# Computational notebook: a minibinder for nicotinamide-nucleotide adenylyltransferase

The target is nicotinamide-nucleotide adenylyltransferase from Nitrososphaerota, possibly only one domain of it.

Target sequence: MVFNGAAPPPGALAYDRALLVGRFQPFHRGHLHAIRYALDAADRLLLGIGSSNRSREPENPFTAAERRSMILDSLDVDARRRVAIYDIPDVQNHIRWIGMIRDTLPDFDAVFTNDDVTARLYRREGMPVLPIPFLDRPSLSGTAIRGRMSAGLPWEDLVPAGTARAVRRVAGTG

Starting binder sequence: MKYRLSPEMLQFIRKFVESYEPVLEAYKKNPGSRRKIEVFVRQFRRQLEFMKEMGELDPGFTDDDIDRAREYLRELLE

A model of the two together, with the target as the first chain:
Amino acid sequence: MVFNGAAPPPGALAYDRALLVGRFQPFHRGHLHAIRYALDAADRLLLGIGSSNRSREPENPFTAAERRSMILDSLDVDARRRVAIYDIPDVQNHIRWIGMIRDTLPDFDAVFTNDDVTARLYRREGMPVLPIPFLDRPSLSGTAIRGRMSAGLPWEDLVPAGTARAVRRVAGTG
Amino acid sequence: MKYRLSPEMLQFIRKFVESYEPVLEAYKKNPGSRRKIEVFVRQFRRQLEFMKEMGELDPGFTDDDIDRAREYLRELLE
């Protein structure tokens, strides 16, 4: 993009739109923190639900619609206004994945990711790539939370109330 | 009387800055770099508050310690 010399408004954040993709299986307090962290830097957040076409399997128990509900029920009014949620289905490789995102999502000027291949590909395009802080901590991860659910161990303190309600609805049907 | 930042916190701050090194260098090349650095400092404060909320910081880590950590971060970025 050619710089046009216009000054940004006073108090403008660092980016107009940022991309953040996660599986949210389930949506947990680390994910909520990551959203808030990204919204400190960007006016808007494009939030991708990864593996959106996977559900009812051990690593992906919740549908994309259920994960969307967890997220929306967990965000405050300001965040809900600033976050747009998109389904990101699995594809064969990172190049197709990036192409699909370019073709189906609005433009963005920053990416939050800890995936090395994704980061490298976006950096080649001149995209600012920012780390996602601590989403993969062992104690606060989808794997650990799903393990606790399966074992009947306490898990609700690791997720927002909106997630807990959604998980109970799914468990009540099964 | 005043508490210093622990060696563990100093190392965390250095690693936090190192993980952002490519982005921070790009900020310095663009208009509005001071604004972007202040956003980064705000993000750092949010990260510390989250770590405290989740029990990831020493129980004795206070709001004054958070302020000292932010000041140290600003000095590293200047």
């Amino acid at each position: 993009m050619v710089f046009n010399g216009a000054a940004p408004p006073p108090g403008a954040l660092a980016y107009d739109r940022a991309l953040l993709v996660g599986r949210f299986q389930p949506f947990h307090r680390g994910h909520l923190h990551a959203i808030r962290y990204a919204l400190d830097a960007a006016d808007r957040l494009l939030l991708g639900i990864g593996s959106s076409n996977r559900s009812r399997e051990p690593e992906n128990p919740f549908t994309a619609a259920e994960r969307r509900s967890m997220i929306l029920d967990s965000l405050d009014v300001d965040a809900r206004r600033r976050v747009a949620i998109y389904d990101i289905p699995d594809v064969q490789n990172h190049i197709r994945w990036i192409g699909m995102i370019r073709d189906t999502l609005p433009d963005f000027d920053a990416v939050f990711t800890n995936d090395d291949v994704t980061a490298r590909l976006y950096r080649r395009e001149g995209m600012p790539v920012l780390p996602i802080p601590f989403l993969d901590r062992p104690s606060l991860s989808g794997t650990a939370i799903r393990g606790r659910m399966s074992a009947g161990l306490p898990w609700e303190d690791l997720v927002p109330a909106g997630t807990a309600r959604a998980v109970r609805r799914v468990a009540g049907t099964g | 009387m005043k508490y210093r930042l622990s060696p563990e916190m100093l190392q965390f701050i250095r690693k936090f800055v190192e993980s952002y090194e490519p982005v921070l260098e790009a900020y310095k090349k663009n208009p509005g770099s001071r604004r972007k650095i202040e956003v980064f400092v705000r993000q750092f404060r949010r990260q510390l508050e989250f770590m405290k909320e989740m029990g990831e910081l020493d129980p004795g880590f206070t709001d004054d310690d958070i302020d000292r950590a932010r000041e140290y971060l600003r000095e590293l970025l200047e």

The structures and binding outcomes below are all computed estimates, and only experiments could confirm them.

## Trial 1: F16L

The substitution F16L is made in helix 1 of the starting design, which serves as the first reference. Binder Phe16 lies against target Tyr37.

The predicted verdict on F16L is strongly reduced binding. Leu16 makes no lasting contact with the target. Nearby, binder Tyr20 loses target Leu130 and Pro131, and binder Val23 loses Leu130. Leucine is smaller than phenylalanine and has no aromatic ring, which probably leaves Tyr37 poorly covered. The reference stays as it was.

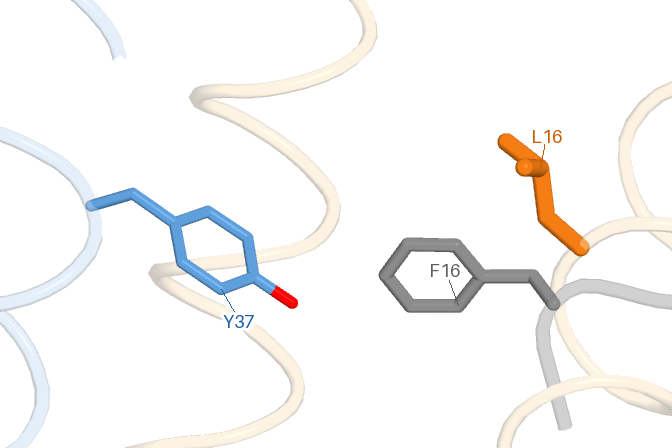
Close-up of F16L, with the old side chain in gray, the new one in orange and target Tyr37 in blue. Only one of the repeated predictions is pictured each time, with dashes for its possible hydrogen bonds; some don't hold up in repeat predictions, and the text doesn't count them.

## Trial 2: Y20H, K36F, V39A

Three substitutions are made together: Y20H in helix 1, and K36F and V39A in helix 2. Binder Tyr20 hydrogen-bonds to target Tyr37 and also touches Leu130 and Pro131. Binder Lys36 rests on target Ala14, and binder Val39 on target Ala41.

The triple mutant should bind the target more avidly than the reference. His20 keeps the hydrogen bond to Tyr37 and the contact with Pro131 but gives up Leu130. Phe36 covers both Ala14 and Tyr15, Ala39 still meets Ala41, and binder Arg35 gains target Leu13. An aromatic ring plausibly suits Ala14 and Tyr15 better than a charged lysine does, though the trial cannot say which substitution matters most. All three are carried forward in the new reference.

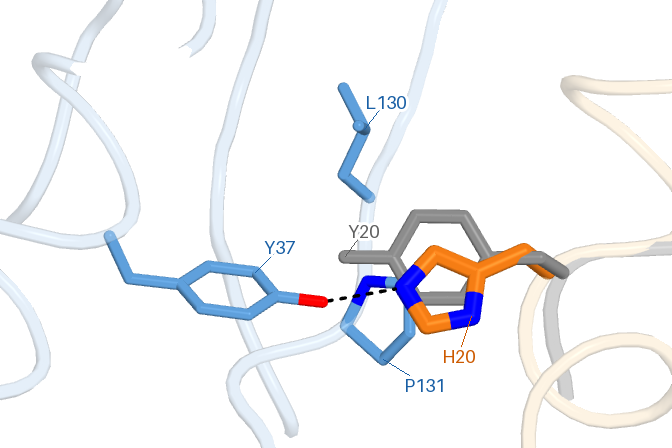
Close-up of Y20H with target residues Tyr37, Leu130 and Pro131.

## Trial 3: M54L

The substitution is M54L, in helix 2. In the current reference, binder Met54 lies against target Arg29 and Leu135.

The M54L variant's engagement with the target likely fades. Leu54 only grazes Arg29 and Arg137, and its contact with Leu135 is gone. Both side chains are hydrophobic, so the likely difference is reach: methionine is longer and more flexible. The reference keeps Met54.

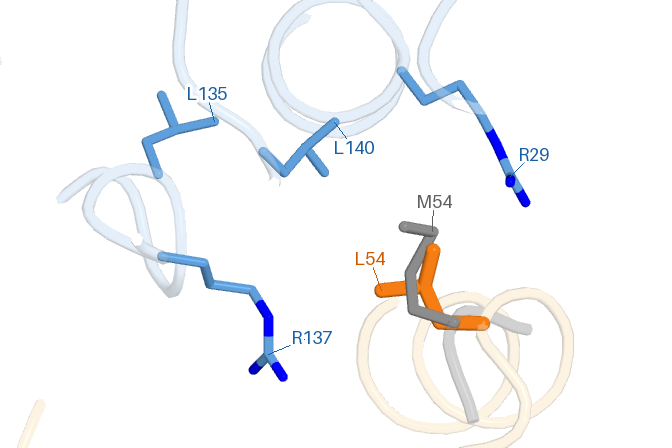
Close-up of M54L with target residues Arg29, Leu135, Arg137 and Leu140.

## Trial 4: Y27E

The substitution is Y27E, in helix 1. Binder Tyr27 has only a light contact with target Tyr15.

Predicted binding change for Y27E: an increase. Glu27 forms a hydrogen bond with Tyr15. Elsewhere, binder Pro22 now meets target Arg123, and the backbone of binder Met54 hydrogen-bonds to target Arg137, while the side chain of binder Arg35 loses its hydrogen bond to the backbone of target Gly11. Replacing a glancing contact with a definite polar one is the probable benefit. Y27E joins the reference.

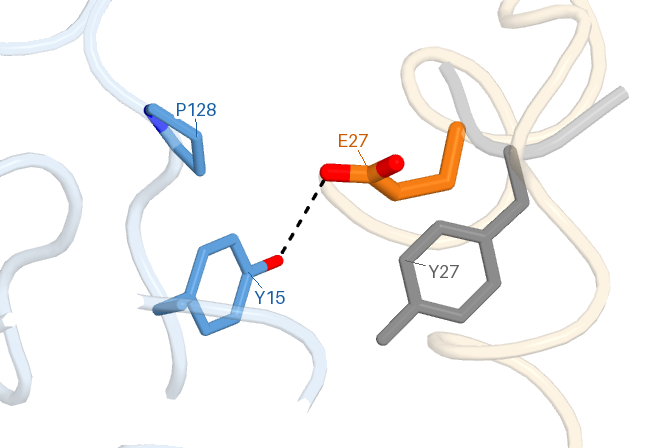
Close-up of Y27E with target residues Tyr15 and Pro128.

## Trial 5: P22E

The substitution is P22E, also in helix 1. Binder Pro22 sits against target Arg123.

When P22E is introduced, the complex with the target is predicted to be about as tight as before. Glu22 stays against Arg123 and adds a salt bridge to it, as opposite charges allow. The contacts alone do not show why this brings no predicted gain. The reference keeps Pro22.

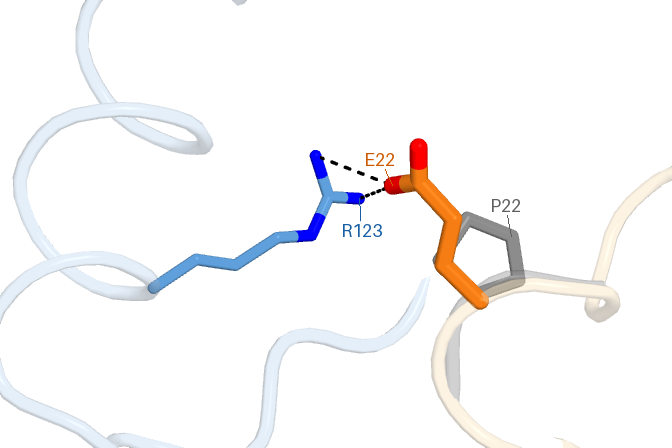
Close-up of P22E with target residue Arg123.

## Trial 6: Q47V

The substitution is Q47V, in helix 2. Binder Gln47 hydrogen-bonds to target His33 and touches Pro133.

The predicted verdict on Q47V is roughly unchanged binding. Val47 cannot make the hydrogen bond and instead meets target Tyr37 and Phe134. Binder Phe12 gains Phe134, and binder Phe16 and His20 gain Pro133. In exchange, Arg35 loses Ala12, Met51 loses Leu135, and the side chain of Arg46 loses its hydrogen bond to the backbone of Arg36. Hydrophobic gains may offset the polar loss. The reference keeps Gln47.

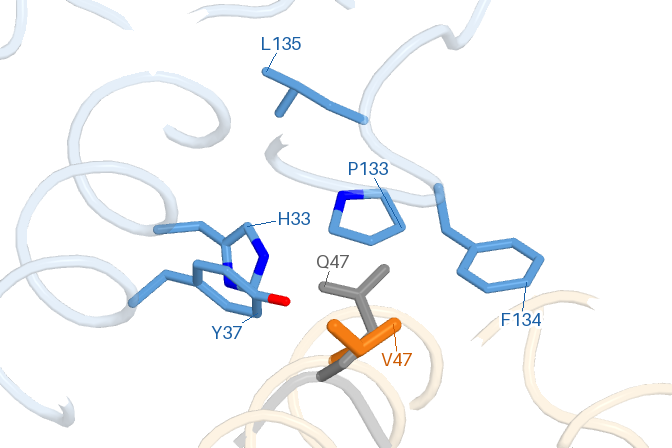
Close-up of Q47V with target residues His33, Tyr37, Pro133, Phe134 and Leu135.

## Trial 7: Q43A

The substitution is Q43A, in helix 2. The side chain of binder Gln43 hydrogen-bonds to the backbone of target Tyr37 and lies against that residue.

The Q43A mutant should bind the target far less avidly than the reference. Ala43 still touches Tyr37, but the hydrogen bond is gone, and binder Arg35 loses target Ala12. Alanine is both shorter and nonpolar, so either lost bulk or lost polarity could be responsible. The reference keeps Gln43.

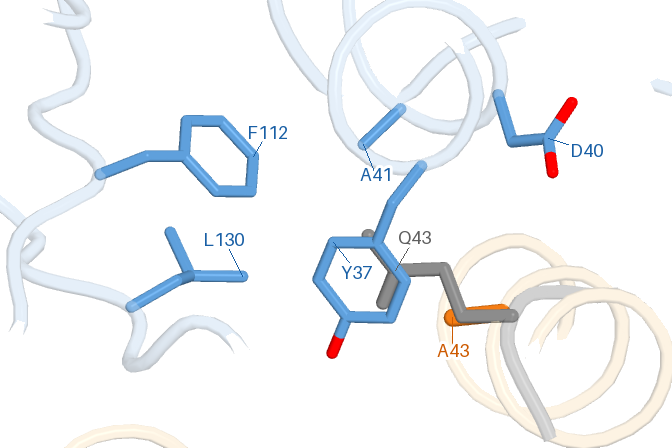
Close-up of Q43A with target residues Tyr37, Asp40, Ala41, Phe112 and Leu130.

## Trial 8: R35K, F50R, E53A

Three helix 2 substitutions come together: R35K, F50R and E53A. Binder Arg35 touches target Pro8, Ala12, Leu13 and Ala14. Binder Phe50 reaches Arg29, His33, Leu135 and Leu140, and binder Glu53 forms a salt bridge with Arg29.

The triple variant's engagement with the target likely fades severely. The model does not settle on a trustworthy bound arrangement, so no new contacts can be read. One plausible cause is charge: F50R puts a positive group where Phe50 met Arg29, while E53A removes a negative partner. The separate effects remain unknown. None of the three is kept.

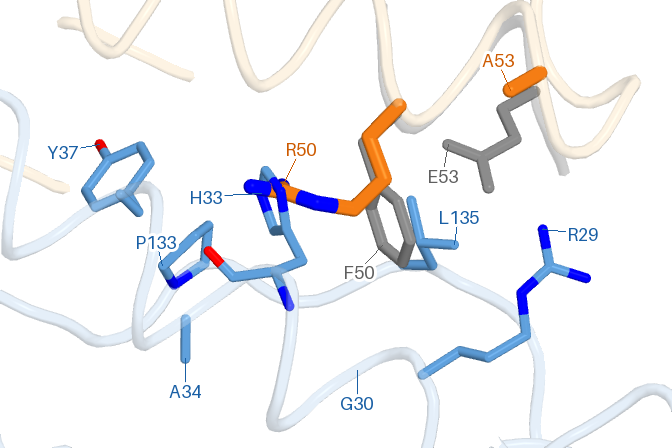
Close-up of F50R and E53A, laid onto the earlier design's pose, with target residues Arg29, Gly30, His33, Ala34, Tyr37, Pro133 and Leu135.

## Trial 9: E27D, R35Q, E56R

The substitutions are E27D in helix 1, R35Q in helix 2 and E56R in a loop. Binder Glu27 hydrogen-bonds to target Tyr15, Arg35 touches Pro8, Ala12, Leu13 and Ala14, and Glu56 rests on Leu135.

Predicted binding change for the combination: a decrease. Asp27 no longer holds Tyr15, and Gln35 retains only Leu13. Arg56 keeps Leu135, and its side chain adds a hydrogen bond to the backbone of target Asp136. Aspartate is shorter than glutamate, which may explain the lost Tyr15 contact, but the overall decline cannot be assigned to one substitution. The reference is unchanged.

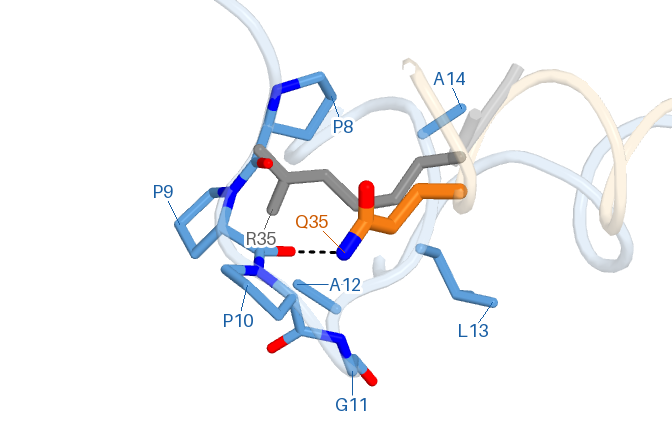
Close-up of R35Q with target residues Pro8, Pro9, Pro10, Gly11, Ala12, Leu13 and Ala14.

## Trial 10: F50V

The substitution is F50V, in helix 2. Binder Phe50 contacts target Arg29, His33, Leu135 and Leu140.

When F50V is introduced, the complex with the target is predicted to be much weaker. Val50 keeps only His33 and Leu135. Binder Glu56 gains contact with Asp136, including a side-chain hydrogen bond to its backbone. However, Met51 loses Leu135, Glu53 loses its salt bridge with Arg29, and the Met54 backbone loses its hydrogen bond to Arg137. Valine is probably too small to cover this patch. Phe50 stays in the reference.

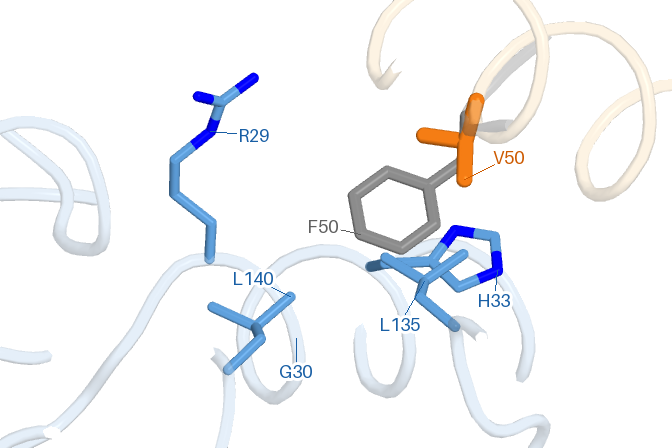
Close-up of F50V with target residues Arg29, Gly30, His33, Leu135 and Leu140.

## Trial 11: S19F, Q43M

The substitutions are S19F in helix 1 and Q43M in helix 2. Binder Ser19 makes slight contact with target Pro131. The side chain of Gln43 hydrogen-bonds to the backbone of Tyr37 and lies against that residue.

The predicted verdict on S19F with Q43M is improved binding. Phe19 covers target Pro131, Ile132 and Pro133, while Met43 meets Tyr37, Phe112 and Leu130. Phe16 gains Pro133 and Met54 gains Arg137, although the Arg46 side chain loses its hydrogen bond to the backbone of Arg36. The added hydrophobic coverage probably outweighs the lost polar contacts, with the two contributions unseparated. Both substitutions enter the reference.

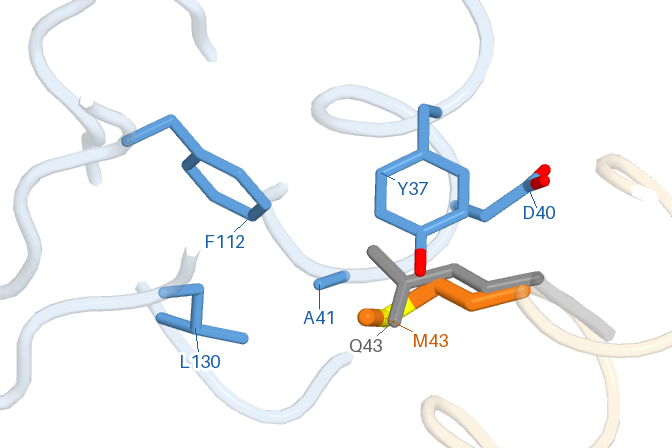
Close-up of Q43M with target residues Tyr37, Asp40, Ala41, Phe112 and Leu130.

## Trial 12: F16L, E75S

F16L returns in the new background, paired with E75S in helix 3. Binder Phe16 now touches target Tyr37 and Pro133; binder Glu75 does not contact the target.

The F16L, E75S mutant should bind the target less avidly than the reference. Leu16 keeps Pro133 but loses Tyr37, and Ser75 remains away from the target. Phe50 also loses Gly30, and Met54 loses Arg137. The missing aromatic ring at position 16 is again the likelier explanation, though E75S is not tested alone. Neither substitution is kept.

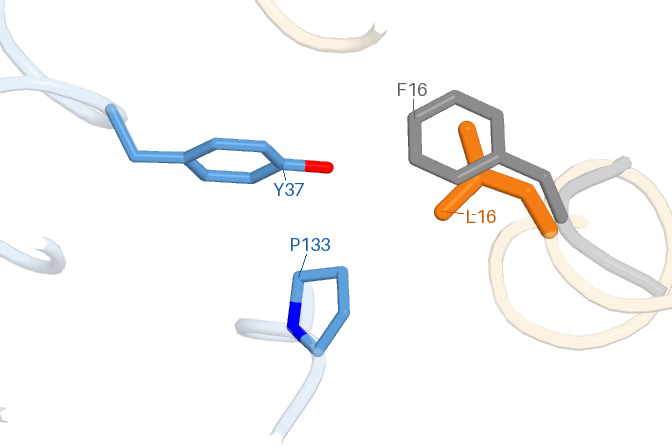
Close-up of F16L with target residues Tyr37 and Pro133.

## Trial 13: G32N, K52H

The substitutions are G32N in a loop and K52H in helix 2. Neither binder Gly32 nor binder Lys52 touches the target.

The double variant's engagement with the target likely remains about steady. Asn32 is still clear of the target, while His52 meets target Phe3. The Gln47 side chain gains a hydrogen bond to the backbone of Pro133, and Glu53 gains a salt bridge with Arg36, but Met54 loses Arg137. These shifts may roughly cancel. The reference is retained.

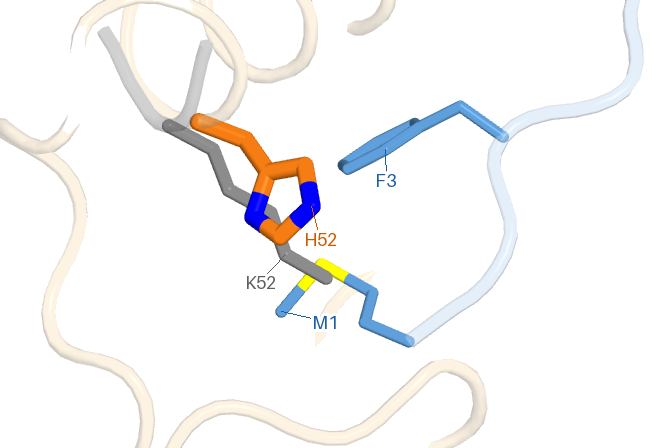
Close-up of K52H with target residues Met1 and Phe3.

## Trial 14: K28L, E56A, D58S

The substitutions are K28L in helix 1, with E56A and D58S in a loop. Binder Glu56 touches target Leu135 and Arg137; Lys28 and Asp58 touch nothing on the target.

Predicted binding change for this combination: essentially none. Ala56 keeps Leu135 but loses Arg137, Leu28 and Ser58 remain free of the target, and Glu53 gains a salt bridge with Arg36. That new charge pairing may compensate for the lost Arg137 contact. The reference does not change.

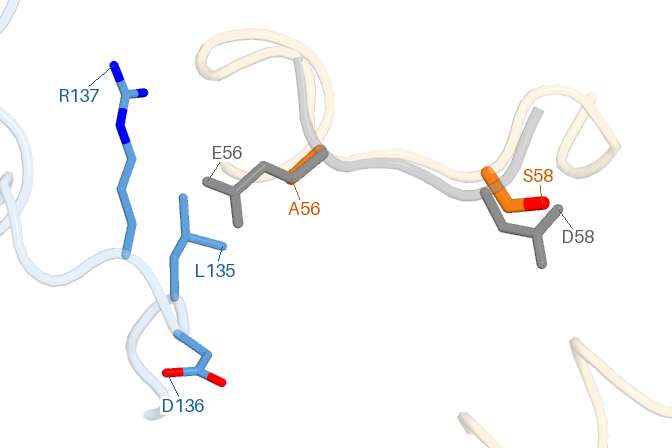
Close-up of E56A and D58S with target residues Leu135, Asp136 and Arg137.

## Trial 15: F50L, M51F, E56L

The substitutions are F50L and M51F in helix 2, and E56L in a loop. Binder Phe50 touches target Arg29, Gly30, His33 and Leu135; Met51 touches Leu135; Glu56 touches Leu135 and Arg137.

When the three are introduced, the complex with the target is predicted to be much weaker. Leu50 retains only His33, Phe51 still meets Leu135, and Leu56 merely brushes Leu135. Met54 loses Arg29, despite a new Met43 contact with Ala41 and a hydrogen bond from the Arg46 side chain to the backbone of Arg36. Loss of the broad Phe50 contact is a likely contributor, but not an isolated one. The reference stands.

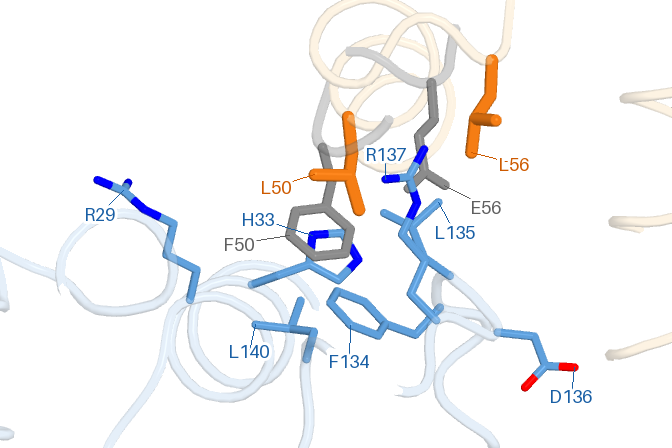
Close-up of F50L and E56L with target residues Arg29, His33, Phe134, Leu135, Asp136, Arg137 and Leu140.

## The final design

The best design overall is the reference set in trial 11. It carries S19F, Y20H, Y27E, K36F, V39A and Q43M, and is predicted to bind far better than the starting design.

Final binder sequence: MKYRLSPEMLQFIRKFVEFHEPVLEAEKKNPGSRRFIEAFVRMFRRQLEFMKEMGELDPGFTDDDIDRAREYLRELLE

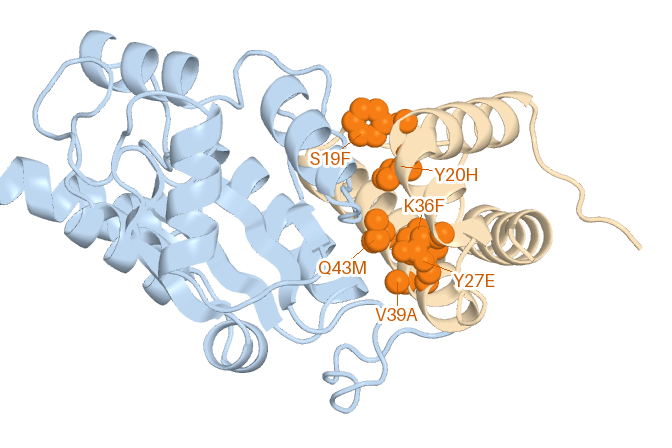
The whole final complex, with the target in pale blue, the binder in pale orange and the side chains that differ from the start as orange spheres.

## What this target wants from a binder

The predictions favor a largely hydrophobic interface with a few well-placed polar contacts. Position 50 calls for phenylalanine against target Arg29, Gly30, His33 and Leu135: valine alone is much worse, and leucine and arginine appear only in much weaker combinations. Position 16 also favors phenylalanine, which covers Tyr37 where leucine does not. Position 54 favors methionine over the shorter leucine.

Position 43 needs a side chain with reach. Alanine fares badly, glutamine serves, and methionine accompanies a gain, shared with S19F, as it meets Tyr37, Phe112 and Leu130. Phenylalanine at 19, over Pro131 to Pro133, and at 36, over Ala14 and Tyr15, also looks favorable, but neither was tested alone.

Among polar positions, glutamate at 27 suits Tyr15, while aspartate loses that contact in a weaker combination. Arg46, never varied, pairs with Asp40. Positions 22 and 47 tolerate the single changes tried, so an added salt bridge or a lost hydrogen bond need not shift the prediction.

The main things to avoid are trimming the large side chains at 16, 50 and 54, shrinking position 43 to alanine, and, more tentatively, placing positive charge near Arg29.